Designing a minibinder against a bacterial thioesterase domain

A tyrosine stands out at this site, at the end of a beta strand whose backbone is open to pairing with a partner. Beside the strand lies a short stretch of helix bearing histidines and alanines. The target is a thioesterase domain-containing protein from candidate-phyla bacteria, and the binder is a 65-residue miniprotein. All structures and binding outcomes here come from computation, not measurement.

Target sequence: MGEPALLHLKVRHYEVDSYGHVNHANYAHYFETARIEALEAVGLSLAEMQRQGYLIFAADLSIKYRSPAGVGETLEIITYIRDIRGARSLWVQEIREAGSRRVVATAEVTGAFMTETGRPVRAPQTFIEKLSALCVADAAAPGASHEPEIGGWRRWCLCRGRGLSGALRRMVA

Starting binder: MTVDVTRDDRRLTATVRVNGDTFTLRIRRESDGDYTVDIRFENFTPESRREAFRVLRRLMEEFMR

Predicted starting complex, target first:
């Protein structure tokens, strides 16, 4: 089992709108930068993958905006992979303001491996091995929602309540 | 490029077509006031993705005020 990647970045003046808030579309760029940095950390830079004939793109992007960020704030972006199947990978990301820990935005991103011509292709085993360092999957098969039922998700949340703090201990490095 | 938009007070759905590539944007204002955005990029080039994002960014800025 792997662990989340972390990226810290400071909001720049040119990234905000006239109200002093980060442009909503720019969060997609923050999330993308964090995914690229996570790939580099496990030896799969975009350039390295391209040399081997592979590209990776976001095929689906879902963002939930919780609280706007402003100029001068430091954002902490947590990135991990929840699942890898065939040509696709499900990335989970969260942005928090570093000082207050308030959740700024969250994302789920479907990454798709493609040939240079843009056709979907299964990730090579060597890529899967490297990506596994980012995989943070619950053994409880958490289901689609957090409900008070049989609740794989509920059991998953209980494990993560403490595990999340432990999973973030790498941030001290 | 063509842009088709459907919207009401709480939702916006847009389809952007660039050189045969299709991009779908859905924005929802949740009951608690938070927003959720979904974007789908099925077939694209770096150029068509960049052009579509310019339009999607503007739609998001206008709707999510």
């Amino acid at each position: 089992m792997g662990e989340p990647a972390l990226l810290h970045l400071k909001v720049r003046h040119y990234e905000v709108d006239s109200y002093g808030h980060v442009n909503h579309a720019n969060y997609a760029h923050y999330f993308e930068t964090a995914r690229i940095e996570a790939l580099e950390a496990v030896g799969l830079s975009l350039a390295e993958m391209q040399r081997q004939g592979y590209l990776i793109f976001a095929a689906d992007l879902s963002i939930k905006y919780r609280s706007p960020a402003g100029v001068g704030e430091t954002l902490e972006i947590i990135t991990y992979i929840r699942d890898i199947r065939g040509a696709r990978s499900l990335w989970v990301q969260e942005i928090r303001e570093a000082g207050s820990r308030r959740v700024v935005a969250t994302a789920e991103v479907t990454g798709a491996f493609m040939t240079e011509t843009g056709r979907p292709v299964r990730a090579p085993q060597t890529f899967i091995e490297k990506l596994s360092a980012l995989c943070v999957a619950d053994a409880a098969a958490p289901g689609a929602s957090h409900e008070p039922e049989i609740g794989g998700w509920r059991r998953w949340c209980l494990c993560r309540g403490r595990g999340l703090s432990g999973a973030l201990r790498r941030m001290v490095a | 490029m063509t842009v088709d938009v459907t919207r009401d007070d709480r939702r916006l759905t847009a389809t952007v077509r660039v050189n045969g590539d299709t991009f779908t944007l859905r924005i929802r204002r949740e009951s608690d006031g938070d927003y959720t955005v979904d974007i789908r990029f099925e077939n694209f080039t770096p150029e068509s993705r960049r052009e579509a994002f310019r339009v999607l960014r503007r739609l998001m800025e206008e709707f999510m005020r």

The binder's fourth strand starts out paired with the target's strand: binder Tyr35, Val37, Ile39 and Phe41 make backbone hydrogen bonds to target Tyr65, Ile63, Leu61 and Ala59, respectively. Binder Asp34 and Arg40 form salt bridges with target Arg66 and Asp60, while the binder's helix rests against target Asn23, His24, Ala25 and Tyr65. Swaps always refer to the binder.

The first variant, F53V, leaves computed binding about level. Phe53, in the binder's helix, only grazes target Ala28 and His29, and the smaller valine has no lasting contact, so there is probably little to lose. The starting design stays.

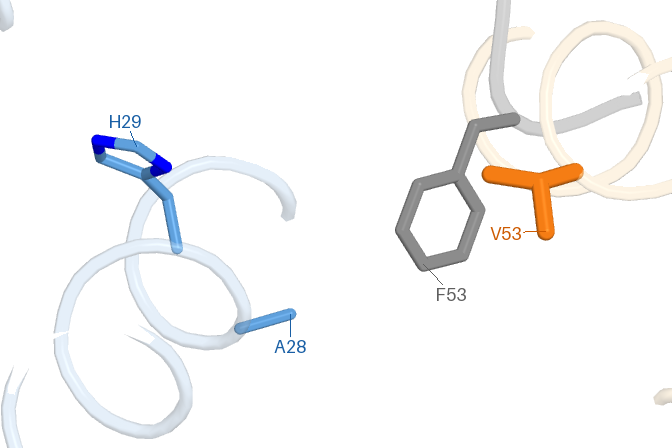
F53V near target Ala28 and His29, with the old side chain gray, the new one orange and target residues blue. Here and below, any dashes link polar atoms that lie close in one sampled model; the description keeps to bonds found in a majority of the models.

The helix swap R49E is predicted to boost binding. Arg49 brushes target Glu32 and Ala58, whereas the glutamate sits near the like charge of Glu32, which would normally be unfavorable. The binder also shifts: its Phe53 settles against target His29 and Leu61 and its Leu56 against Ala25, while its Tyr35 and Met64 lose their packing on target Tyr65. The gain may come from this reseating, or from a better charge match with nearby target Arg35, although no salt bridge appears. This becomes the best design so far.

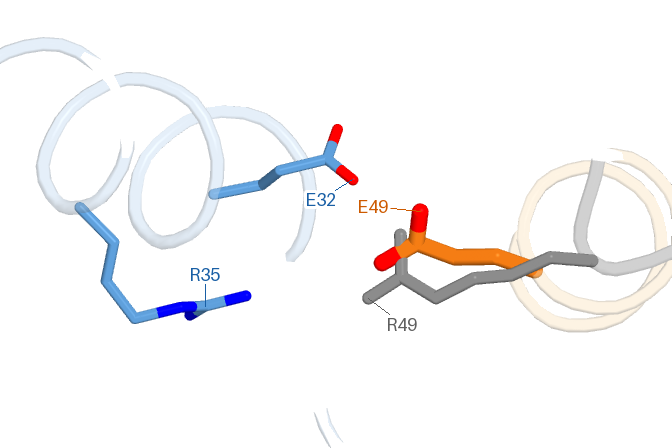
R49E near target Glu32 and Arg35, with the old binder laid onto the new pose.

With R57Q, the modelled interface is essentially unchanged. Arginine and glutamine both lean on target Asn23 from the helix, suggesting that this contact needs no positive charge. The swap is not kept.

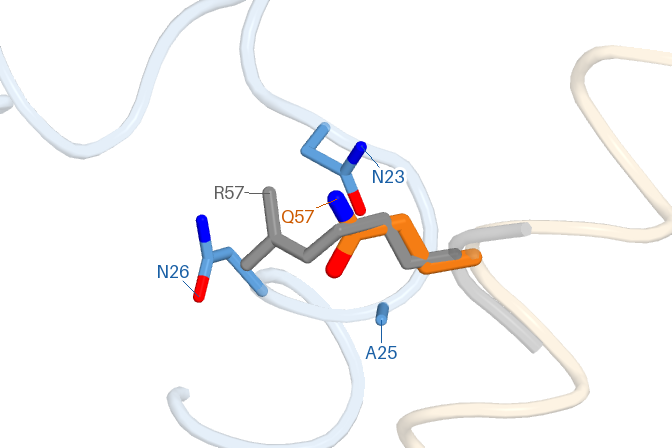
R57Q beside target Asn23, Ala25 and Asn26.

Together, D21A and F44V are expected to make little difference. Position 21, in the third strand, is out of contact either way. In the binder's loop, valine only skims target Phe57, where Phe44 lies against it. Binder Phe41 gains packing on target Ala58 and Leu61, perhaps compensating, while contacts along the helix rearrange. Neither swap is carried forward.

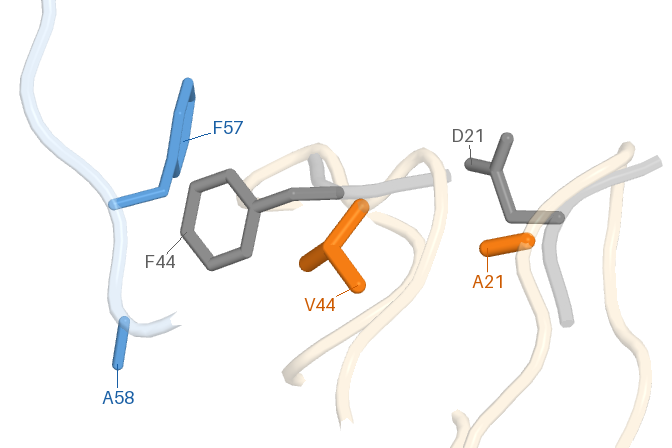
F44V, made alongside D21A, with target Phe57 and Ala58.

When F44K is paired with M64S, computed binding goes down. Lysine still lies against target Phe57, but serine at the helix's end loses the hold of Met64 on target His24, and binder Phe53 comes off target Leu61. Losing either the aromatic ring or the long nonpolar methionine could be responsible, and both swaps are dropped.

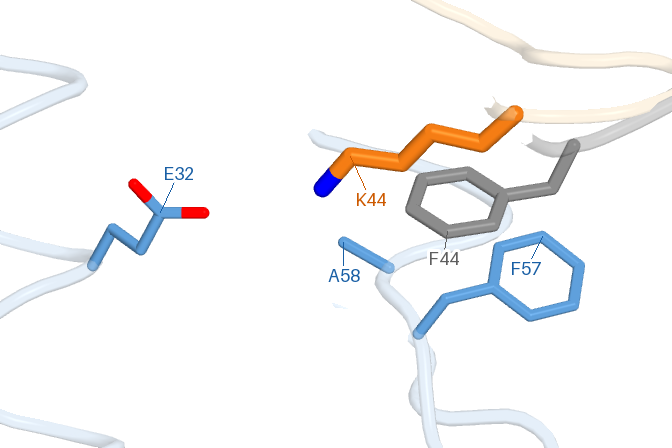
F44K with target Glu32, Phe57 and Ala58.

L56M is predicted to diminish binding. Both side chains reach from the helix to target Ala25, so the contacts do not explain the loss. Branched leucine may fit this small nonpolar surface better than flexible methionine does. Leu56 stays.

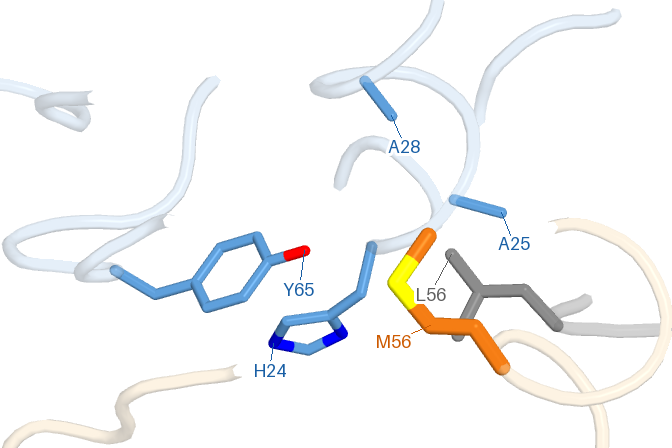
L56M among target His24, Ala25, Ala28 and Tyr65.

The variant with Y35V and M60F is expected to hurt binding greatly. Val35 keeps the strand's backbone hydrogen bond to target Tyr65, and Phe60 in the helix touches target His24 and Tyr65 just as methionine does. Binder Met64, however, loses contact with His24. A rigid ring at 60 may crowd this corner, or the binder may need the bulk of Tyr35; the two effects cannot be separated. Both are discarded.

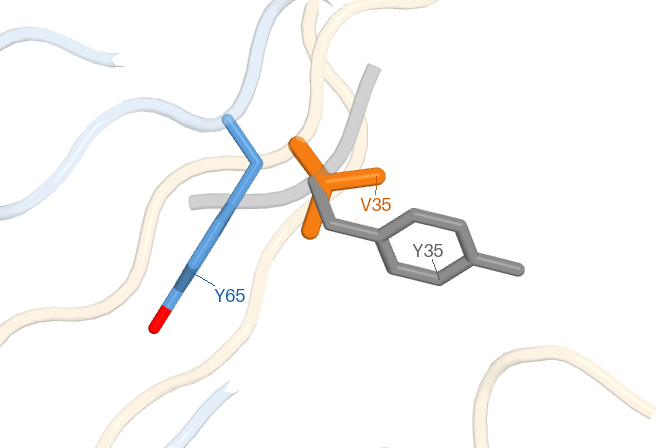
Y35V next to target Tyr65.

Computed binding holds steady with T13V. Neither threonine nor the similarly shaped valine makes lasting contact with the target from the second strand, and the swap is left behind.

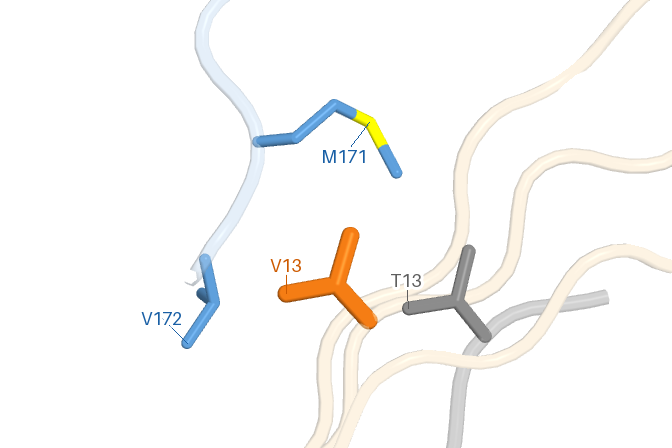
T13V with target Met171 and Val172.

R26D likewise has no clear effect on predicted binding. This third-strand position is out of contact with either charge. The pose moves and binder Asp38 packs against target Ser62, but the best design so far stands.

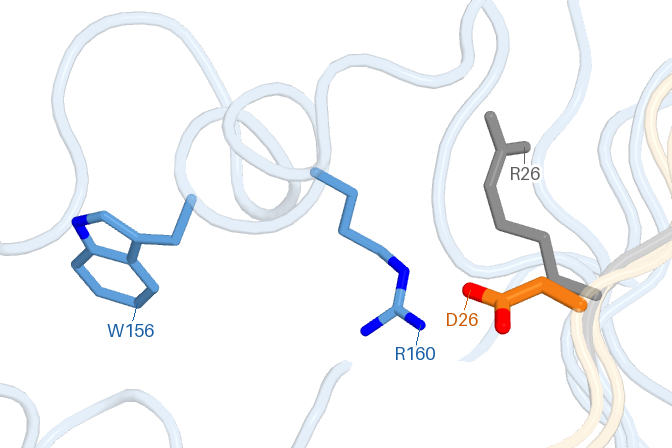
R26D with target Trp156 and Arg160.

With I39M, the modelled interface deteriorates sharply. Both residues make the backbone hydrogen bond to target Leu61 and pack against it, so the contacts offer no explanation. Isoleucine branches close to the backbone and favors strand geometry, which may steady the middle of the pairing better than methionine can. Ile39 stays.

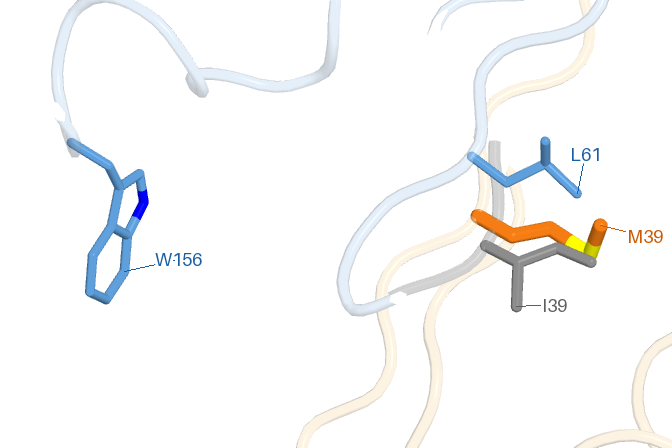
I39M with target Leu61 and Trp156.

E49M sends computed binding far down. Methionine removes the like-charge pairing with target Glu32 but makes no lasting contact of its own, and binder Tyr35 regains its packing on target Tyr65. Glutamate thus outperforms both a positive and a neutral residue in the predictions. This suggests that its charge suits the wider surroundings, though the direct contacts do not show why. Glu49 is retained.

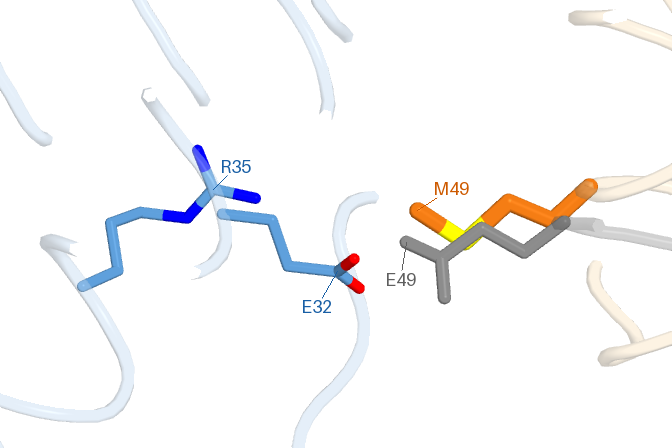
E49M near target Glu32 and Arg35.

R28D is expected neither to help nor to hurt. This third-strand position has no stable contact with the target before or after the charge reversal, and the swap is not adopted.

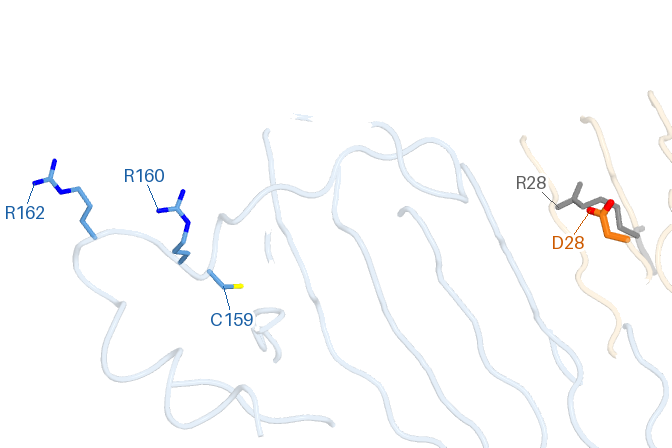
R28D with target Cys159, Arg160 and Arg162.

F53A leaves predicted binding much as it is. Phe53 by now rests on target Ala28, His29 and Leu61, while alanine only grazes Ala25 and His29. The ring apparently contributes less than its contacts imply, but with nothing gained, phenylalanine stays.

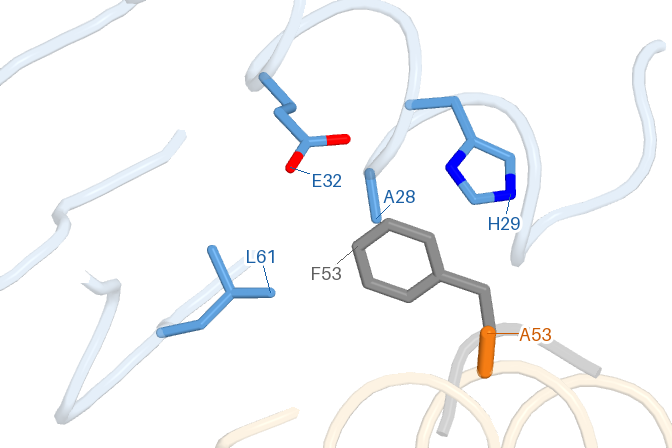
F53A with target Ala28, His29, Glu32 and Leu61.

Combining R28M with F53Y gives a modelled interface of about the same quality. Position 28 remains out of contact, and tyrosine covers the same target Ala28, His29 and Leu61 as phenylalanine, so its hydroxyl seems to be tolerated. The binder shifts, bringing its Phe44 against target Ala59. Neither swap is kept.

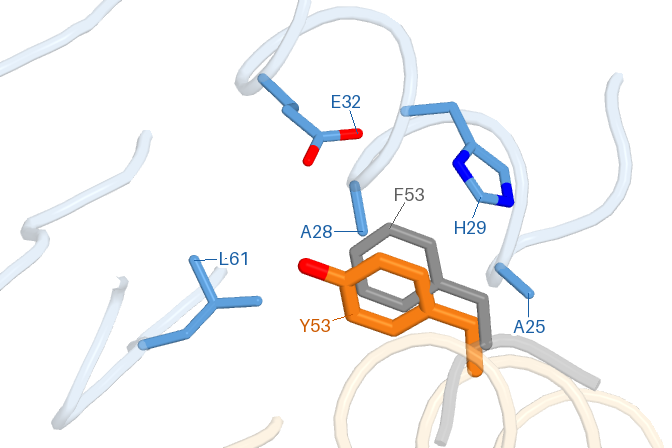
F53Y with target Ala25, Ala28, His29, Glu32 and Leu61.

With D38N and R54D together, the modelled interface improves. Asp38, in the pairing strand, hydrogen-bonds to target Ser62. Asparagine keeps that bond and also bonds to target Asp60 and the backbone of Leu61, plausibly because its amide can donate hydrogen bonds and is not repelled by Asp60. Helix position 54 is out of contact before and after. Elsewhere, binder Asp32 gains a salt bridge to target Lys64, and binder Ile39 loses its packing on Leu61. Asn38 has the more visible explanation, but neither swap is tested alone, so the credit belongs to the pair. Both enter the best design so far.

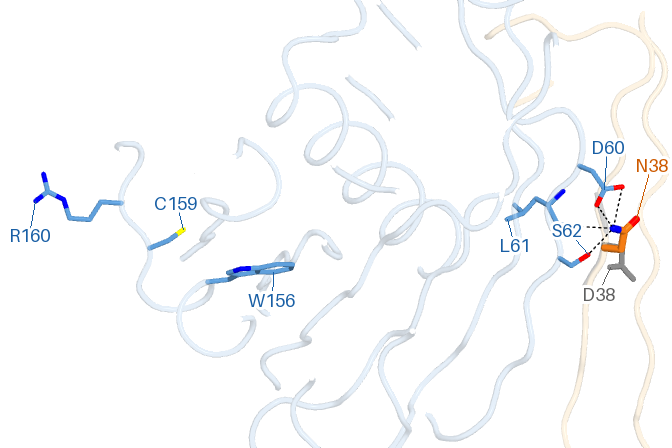
D38N with target Asp60, Leu61 and Ser62.

On this new background, L56M is again expected to hurt binding. Methionine touches target Ala25 just as leucine does, and binder Phe41 gains packing on target Ala59 without making up the loss. The repeat supports a preference for leucine's shape, and the swap is dropped.

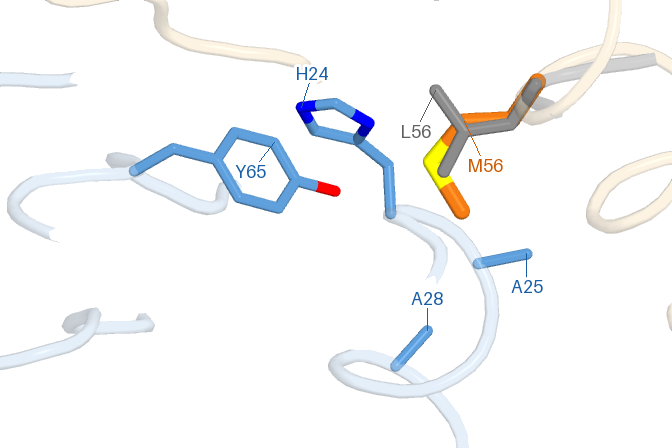
L56M among target His24, Ala25, Ala28 and Tyr65, with the old binder laid onto the new pose.

The best design overall carries D38N, R49E and R54D. Its predicted binding is far better than that of the starting design, and its interface is modelled with confidence.

Final binder: MTVDVTRDDRRLTATVRVNGDTFTLRIRRESDGDYTVNIRFENFTPESEREAFDVLRRLMEEFMR

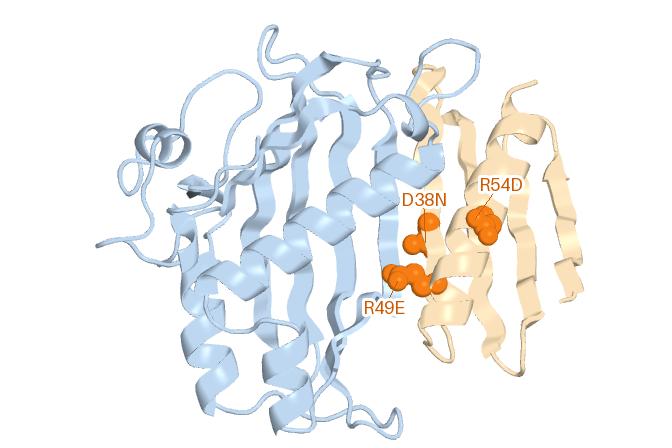
The final complex, with the target pale blue, the binder pale orange and the side chains that differ from the start as orange spheres.

For this target, the predictions favor a binder strand that pairs with target Ala59 to Tyr65 through the backbone of binder positions 35, 37, 39 and 41, with branched isoleucine at 39. The polar side chains around that strand complement the target's: Asp32 and Asp34 meet target Lys64 and Arg66, Arg40 meets target Asp60, and Asn38 bonds to target Asp60, Leu61 and Ser62. Asn38 is favored in company with Asp54.

On the binder's helix, the predictions favor glutamate at 49 and leucine at 56, over target Ala25. The best design also keeps flexible, nonpolar Met60 and Met64 against target His24, and aromatic Phe44 in the loop against target Phe57 and Met114. Binder positions 13, 21, 26, 28, 53 and 57 tolerate the swaps tried. The predictions argue against methionine at 39, 49 or 56, arginine at 49, and the combinations of Y35V with M60F and F44K with M64S.